# Minibinder design against a Bacteroidota restriction endonuclease subunit S

The binder covered a mostly helical surface of restriction endonuclease subunit S from Bacteroidota, where aromatic and aliphatic side chains lay among charged and polar ones. The structures and all effects on binding are a prediction model's presumably reasonable guesses, not measurements.

Target sequence: MAFVCSHNTPYEKLPEGWAWCRLGDITKTIATKPYQILQSEIEKNGDFPVISQSANYIEGFSSDETKVLKVEDFIIVFGDHTRVVKYIDFDFIVGADGVKVILPNNNLSKYLYYLILNASYKIENRGYSRHFQFLQKEFFPLPPLAEQYRIVQKIETYFSFLNTIESNL

Starting binder, 64 residues: MELSEANKEIVRDIIRNRFRRLFREFGFPEEALDVVMEEEDDEELFELFQELLEELRRARRRRR

A model of the two together, with the target as the first chain:
């Protein structure tokens, strides 16, 4: 299936200095197999957190130093079967199949996390199938870095309130 | 610092979709949410979100 590269967004025209970007223009995907352990190897305690594609932010722990994926700034985890999106700024071990590790290029901020998160809400749930390809075909509005910080600040103000209310539901 | 109109539209799209997901989790009809989302003023929309979420929270506590 060939997707037209542009979807309807709130902004058909972008301001000067902005660009339409696909995910592959601004990130790369890290091969996960070197960092992956089996579900049976995940423990309650250990030196390193294990990240899976489940809704649990951290699935558990492992002390297998040889499986640790080092994180310099941040990465994004996308659950290929779950469409779960996680912002990760610590070293971790990959705990399950279906974990896509997205490494941002330079000069990207946490704005990237919110773009991917928003796109994940728009991807139609197809059950236990592969969803990453639909994320890869999405176009994103990319502002200059200073504008990215302003957007993130405002989003996080709103999300802080919503997260607090949601946690008490 | 005030956001440009382009920045406001991005923020609005993201918070709107987050709120839609929360409402779907609780099983509210999309039609009711669409009516609420017609509010154009961002600050009034945010206040409405907070009020509706608080009503959901109160309703869940009464069912304990």
């Amino acid at each position: 299936m060939a997707f037209v590269c542009s979807h309807n967004t709130p902004y058909e025209k972008l301001p000067e200095g902005w660009a339409w970007c696909r995910l592959g223009d601004i990130t790369k995907t890290i091969a996960t197999k070197p960092y992956q352990i089996l579900q049976s190897e995940i423990e309650k305690n250990g030196d390193f957190p294990v990240i899976s594609q489940s809704a649990n932010y951290i699935e558990g722990f492992s002390s297998d130093e040889t499986k640790v994926l080092k994180v310099e700034d941040f990465i994004i985890v996308f659950g290929d079967h779950t469409r779960v999106v996680k912002y990760i700024d610590f070293d971790f071990i990959v705990g399950a199949d279906g974990v896509k590790v997205i490494l941002p290029n330079n000069n990207l901020s946490k704005y990237l996390y919110y773009l991917i998160l928003n796109a994940s809400y728009k991807i139609e749930n197809r059950g236990y199938s592969r969803h990453f390809q639909f994320l890869q075909k999405e176009f994103f509005p990319l502002p200059p870095l200073a504008e990215q910080y302003r957007i993130v600040q405002k989003i996080e103000t709103y999300f802080s309130f919503l997260n607090t209310i949601e946690s008490n539901l | 610092m005030e956001l440009s109109e382009a920045n406001k539209e991005i923020v609005r799209d993201i918070i709107r979709n987050r709120f839609r997901r929360l409402f779907r989790e609780f099983g509210f009809p999309e039609e009711a949410l669409d009516v609420v989302m017609e509010e154009e003023d961002d600050e009034e929309l945010f206040e409405l979100f907070q009020e509706l979420l608080e009503e959901l929270r109160r309703a869940r506590r009464r069912r304990r």

Each design was made from the running best, initially the starting binder, and compared with it.

## 1. N17Y

N17Y, in binder helix 1, was computed to be unfavorable. The asparagine had hydrogen-bonded to target N118 and rested against Y121. Tyrosine touched target Y121 and K122 but gave up that bond, suggesting that a small amide suited this polar spot better.

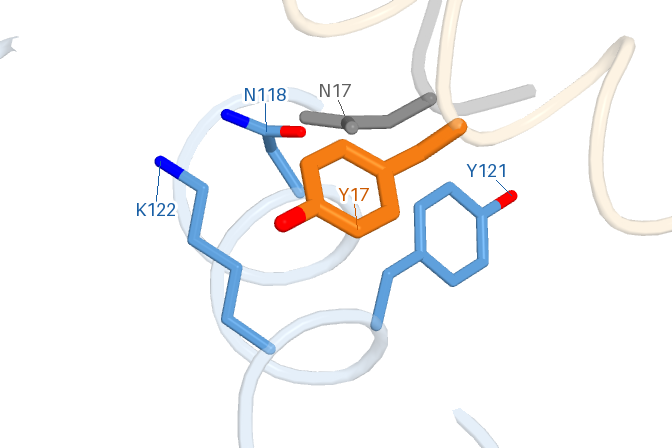
N17Y beside target N118, Y121 and K122, with the old side chain gray, the new one orange and target residues blue. Here and below, any dashes link polar atoms that lie close in one sampled model; only those that persist from model to model count as bonds in the text.

## 2. E43D

The computed effect of E43D, in helix 3, was neutral, and it was not kept. Glutamate had only grazed target Y158, so the shorter aspartate, which found no stable partner, probably had little to lose.

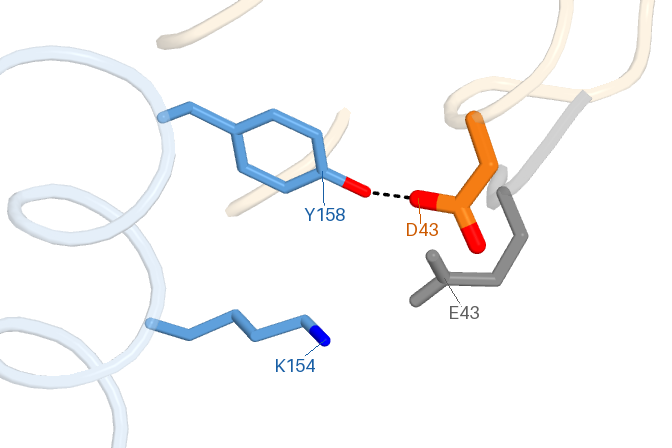
E43D near target K154 and Y158.

## 3. R21A

R21A left the prediction about level and was set aside. Alanine still touched target Y121 from helix 1, so the long arginine seemed dispensable, although binder D13 lost its salt bridge to target K122.

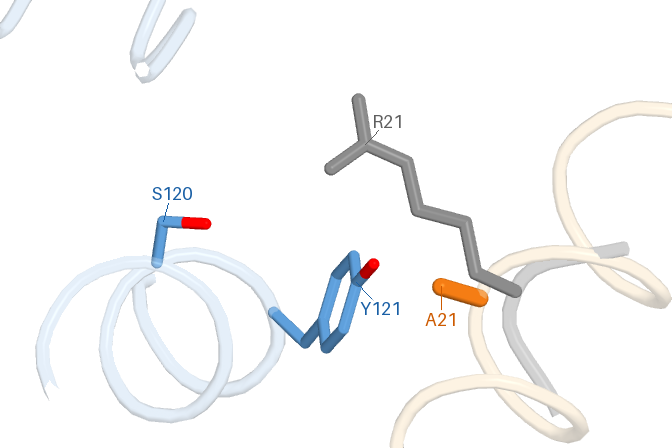
R21A with target S120 and Y121.

## 4. A6L/I10L

Together, A6L/I10L in helix 1 were computed to make little difference, and neither was retained. Binder L6 lay against target P15 and W18, as alanine had. Position 10 kept target P141 but exchanged Y11, W18 and I151 for Y111, rearranging the packing without evident benefit.

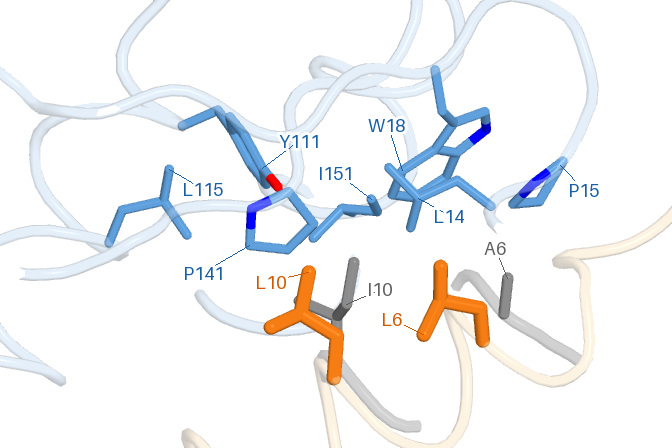
A6L/I10L among target L14, P15, W18, Y111, L115, P141 and I151.

## 5. R18Q/E43K

R18Q/E43K was computed to be favorable and became the running best. In helix 1, R18 had hydrogen-bonded to target N163 and paired with E166. Glutamine instead bonded to the backbone of target L117 while staying against F159. Binder E25 also ceased to lie near the like-charged target E166.

Binder K43 made no lasting contact. The rearrangement around position 18 may have helped, but neither substitution was tested alone.

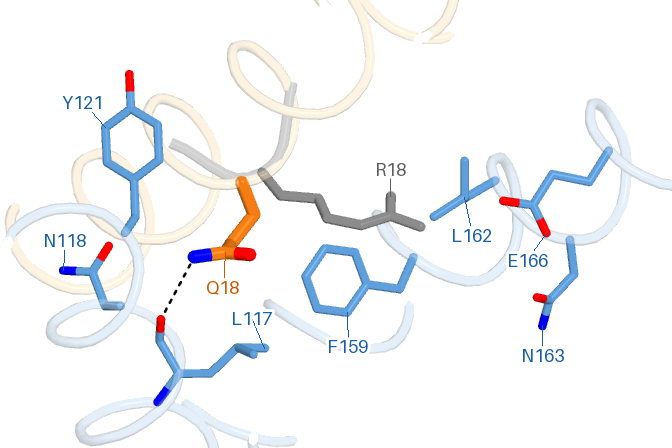
R18Q with target L117, N118, Y121, F159, L162, N163 and E166.

## 6. I10V

Shortening a helix 1 side chain with I10V was computed to be unfavorable. Valine kept target W18 and I151 and traded P141 for Y111. Farther away, binder Q18 lost its bond to the target backbone and binder E25 again approached target E166, changes that may have mattered more than the missing methyl group.

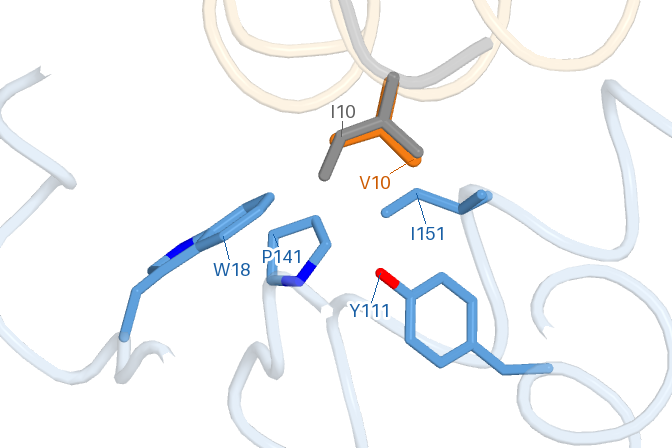
I10V beside target W18, Y111, P141 and I151.

## 7. I15V/F46Q

The computation came out unfavorable for I15V/F46Q. In helix 1, valine preserved contact with target I155 and Y158 and added F159. In helix 3, F46 had covered target T157, Y158 and F161, whereas glutamine reached only F161. Lost aromatic packing was a plausible cause, though the two substitutions were not separated.

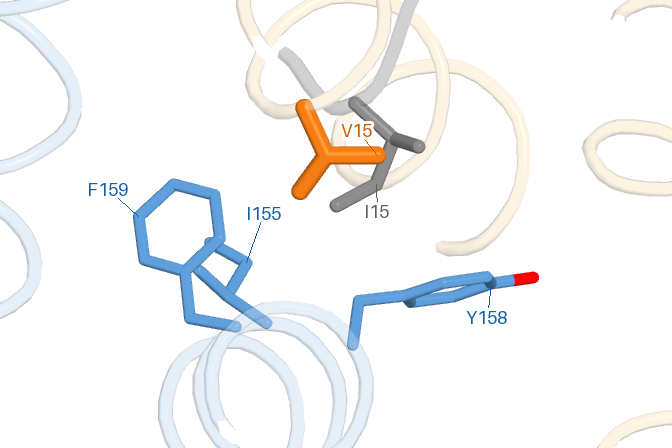
I15V with target I155, Y158 and F159.

## 8. F19A

F19A, in helix 1, was computed to be favorable and was carried forward. Phenylalanine had leaned on target F159 and L162, while alanine merely brushed L162. Binder I14 now reached target F159, and binder Q18 switched its hydrogen bond to target Y121. Removing the ring may have let these neighbors settle better.

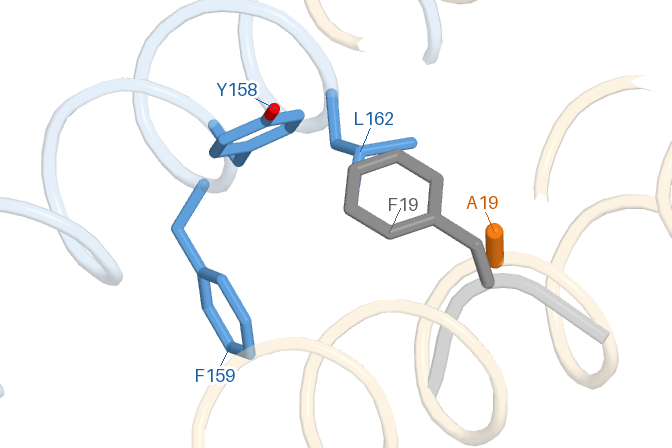
F19A near target Y158, F159 and L162.

## 9. F26W

Enlarging a helix 1 ring through F26W gave an unfavorable computed result. Tryptophan added target I165 to the existing contacts with E166 and L169, but binder L22 lost target E166 and binder F28 lost target L169. The bulkier ring possibly disturbed the surrounding fit.

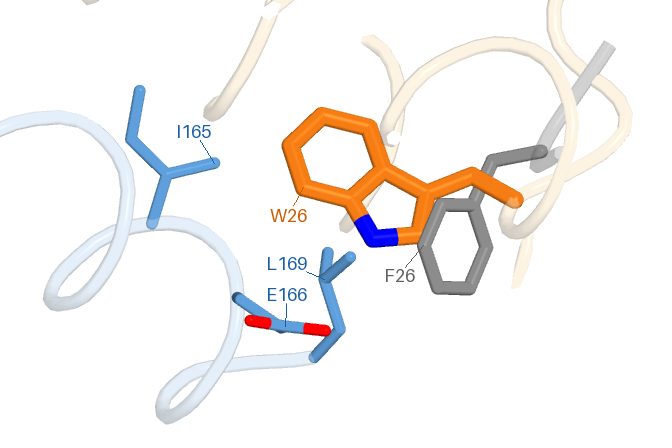
F26W with target I165, E166 and L169.

## 10. V11Q

V11Q was computed to be strongly unfavorable. From helix 1, valine had nestled against target I151, K154 and I155. Glutamine lay against target W18, E147 and I151, and the binder shifted on the surface. A longer, polar side chain apparently fitted poorly between the target's isoleucines.

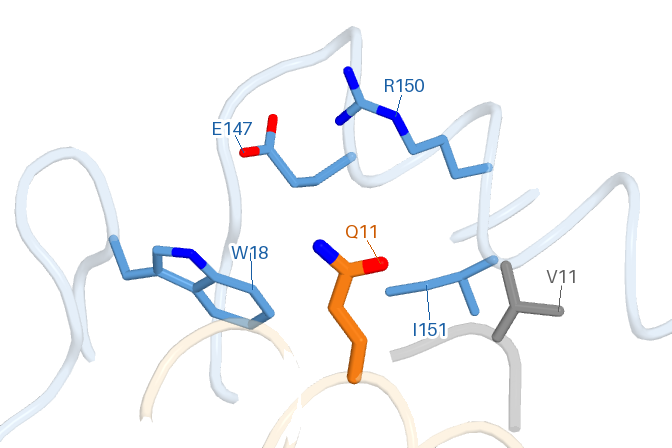
V11Q with target W18, E147, R150 and I151, the old binder overlaid on the new pose.

## 11. F49V

For F49V, in helix 3, the computed effect was unfavorable. The ring had spanned target Y158, F161 and L162, but valine scarcely reached L162. Binder V11 also lost target I151 and I155, so the large side chain may have helped seat both helices.

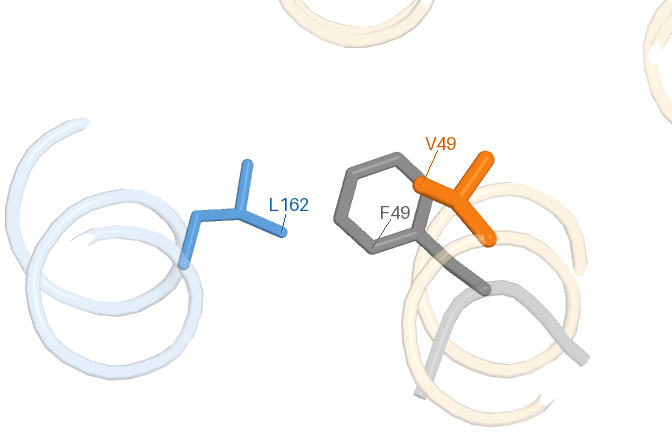
F49V near target L162, the old binder overlaid on the new pose.

## 12. F26Q

F26Q was computed to be unfavorable. Glutamine held on to target L169 but not E166, and binder F46 lost its backbone hydrogen bond with target Y158. Taken with F26W, this suggested that position 26 preferred a nonpolar side chain of about phenylalanine's size.

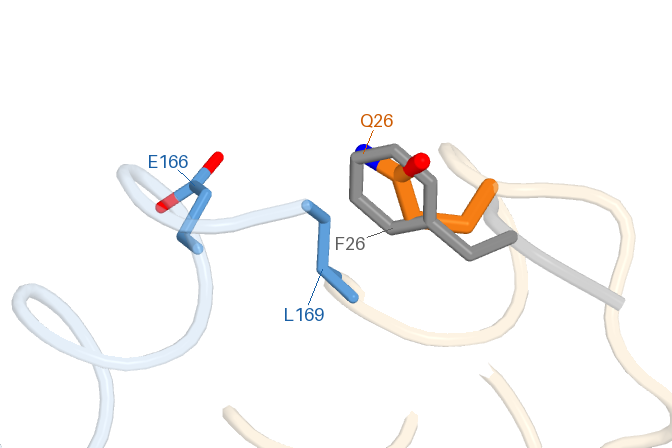
F26Q beside target E166 and L169.

## 13. R21L

R21L had a neutral computed outcome and was not adopted. Leucine stayed against target Y121 but could not form the salt bridge that arginine by then made with target E166. As with alanine, losing the charge here appeared to cost little.

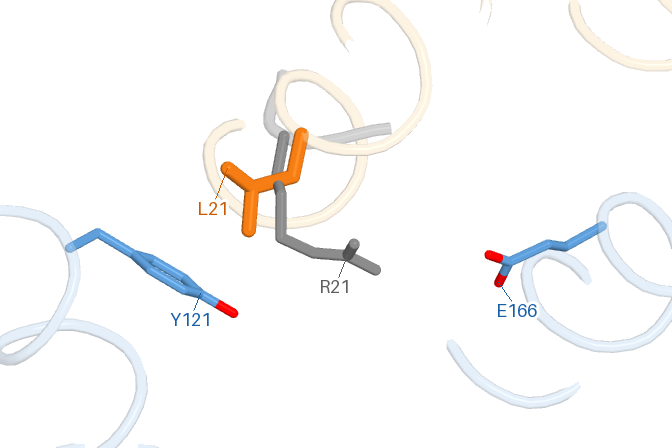
R21L with target Y121 and E166.

## 14. E25K

Reversing a helix 1 charge with E25K was computed to be favorable, giving a new running best. Glutamate had sat close to the negatively charged target E166, and lysine formed a salt bridge with it. Turning repulsion into attraction was the likely reason for the gain.

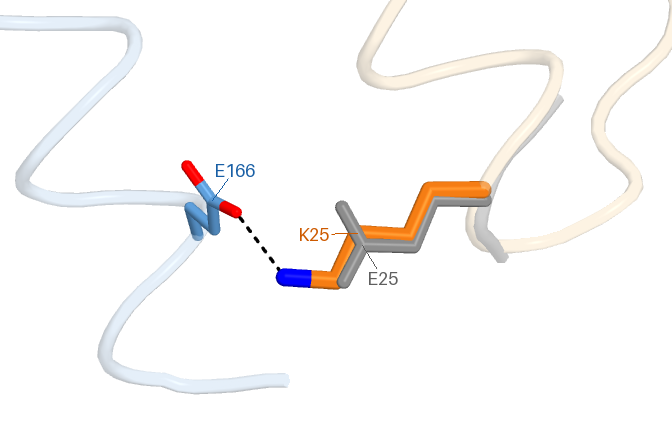
E25K beside target E166.

## 15. D41L

D41L, in the loop before helix 3, was computed to be strongly unfavorable. Neither side chain had a persistent target partner. Helix 3 lost some packing on target T157, L162 and I165, but the contacts did not explain so large an effect. Aspartate often caps the start of a helix and may have done so here.

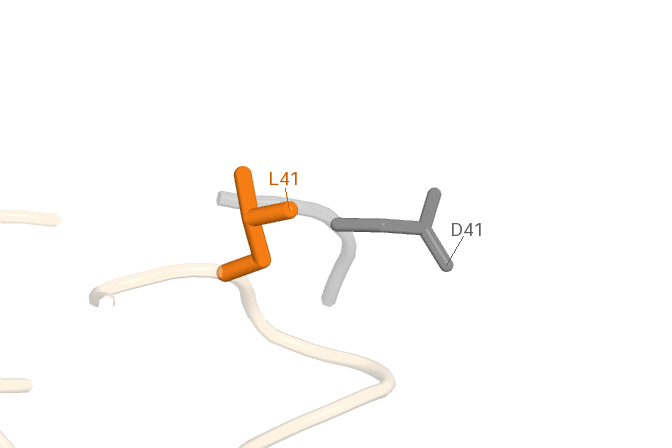
D41L, with no target residue near enough to draw.

## 16. L45W

The computed result for L45W, in helix 3, was favorable, and it joined the running best. Leucine had hardly reached target Y158, whereas tryptophan spread across Y158, F161 and L162. Binder D42 also gained a salt bridge to target K154 and a hydrogen bond to Y158. The broad indole probably filled this hydrophobic patch more completely.

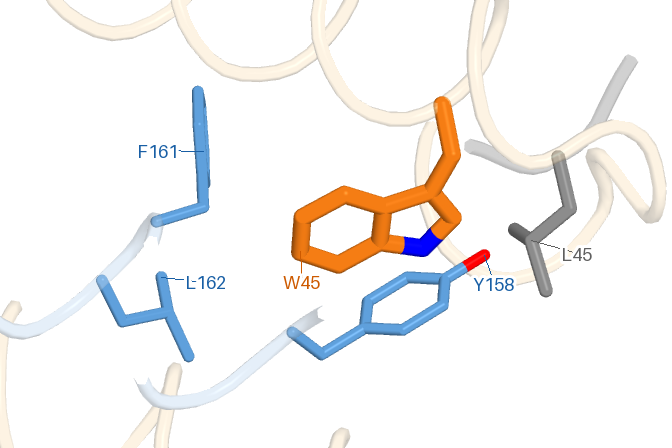
L45W with target Y158, F161 and L162.

## 17. I10V

Repeated on this running best, I10V was computed to be neutral and was not kept. Valine retained target W18, P141 and I151 and added Y111, without the distant changes seen in design 6. Its effect seemed to depend on the rest of the binder.

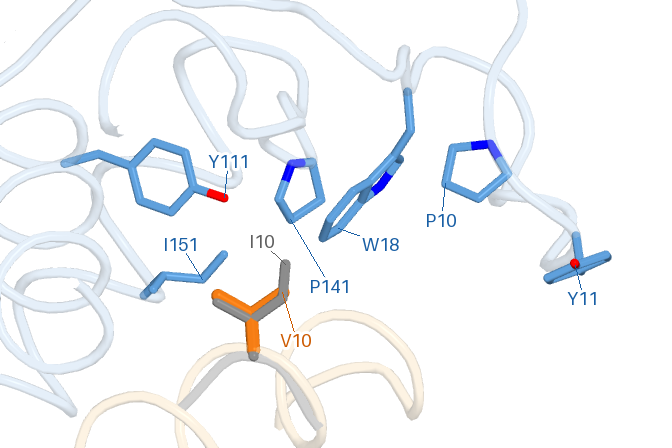
I10V among target P10, Y11, W18, Y111, P141 and I151.

## 18. L22I/F49I

L22I/F49I was computed to be strongly unfavorable. In helix 1, I22 kept target E166 and added L162. Binder I49 lost target F161 and I165 and only skimmed L162, while binder D42 lost its bonds to target K154 and Y158. The lost ring packing echoed F49V, although L22I may have shared the blame.

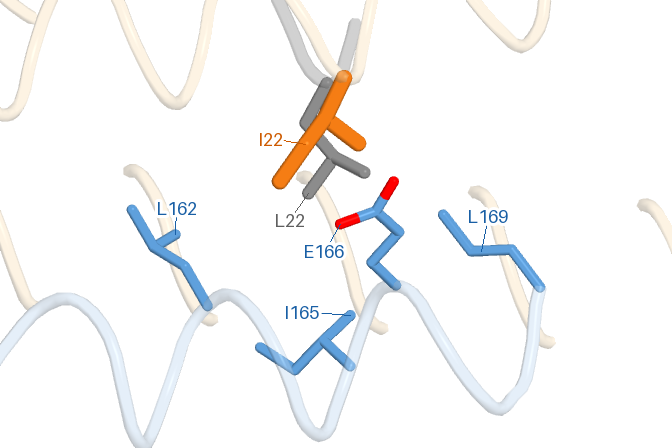
L22I with target L162, I165, E166 and L169.

## The final design and what the target wants

The best overall was design 16, carrying R18Q/F19A/E25K/E43K/L45W. It was computed to be far more favorable than the start, with a confidently predicted interface.

Final sequence: MELSEANKEIVRDIIRNQARRLFRKFGFPEEALDVVMEEEDDKEWFELFQELLEELRRARRRRR

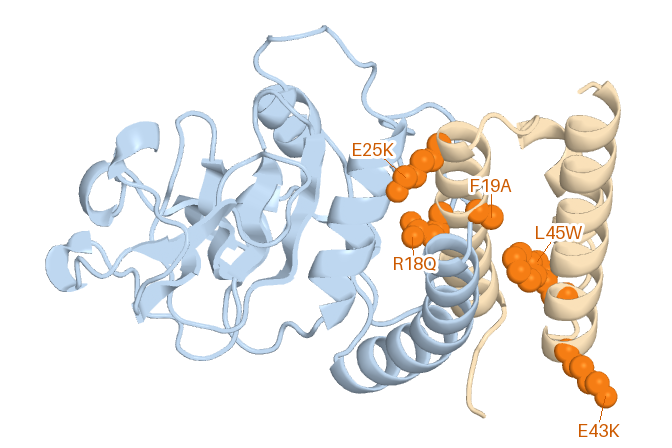
The final complex, with the target pale blue, the binder pale orange and side chains that differ from the start as orange spheres.

The predictions favored a hydrophobic core along binder helix 1: an aliphatic residue at 10 against target W18 and P141, valine at 11 against target I151 and I155, and phenylalanine at 26 by target L169. In helix 3, they favored large aromatics at 45, 49 and probably 46 over the target patch of Y158, F161 and L162.

Around that core, they favored asparagine at binder position 17 for target N118, a small residue at 19, and lysine at 25 facing target E166. Binder Q18 and K43 were supported only as a pair, while position 21 was tolerant. The changes to avoid were a polar residue at 11, a bulky ring at 17 or 19, negative charge at 25, a larger or polar residue at 26, a smaller one at 49, and leucine in place of the binder's loop residue D41.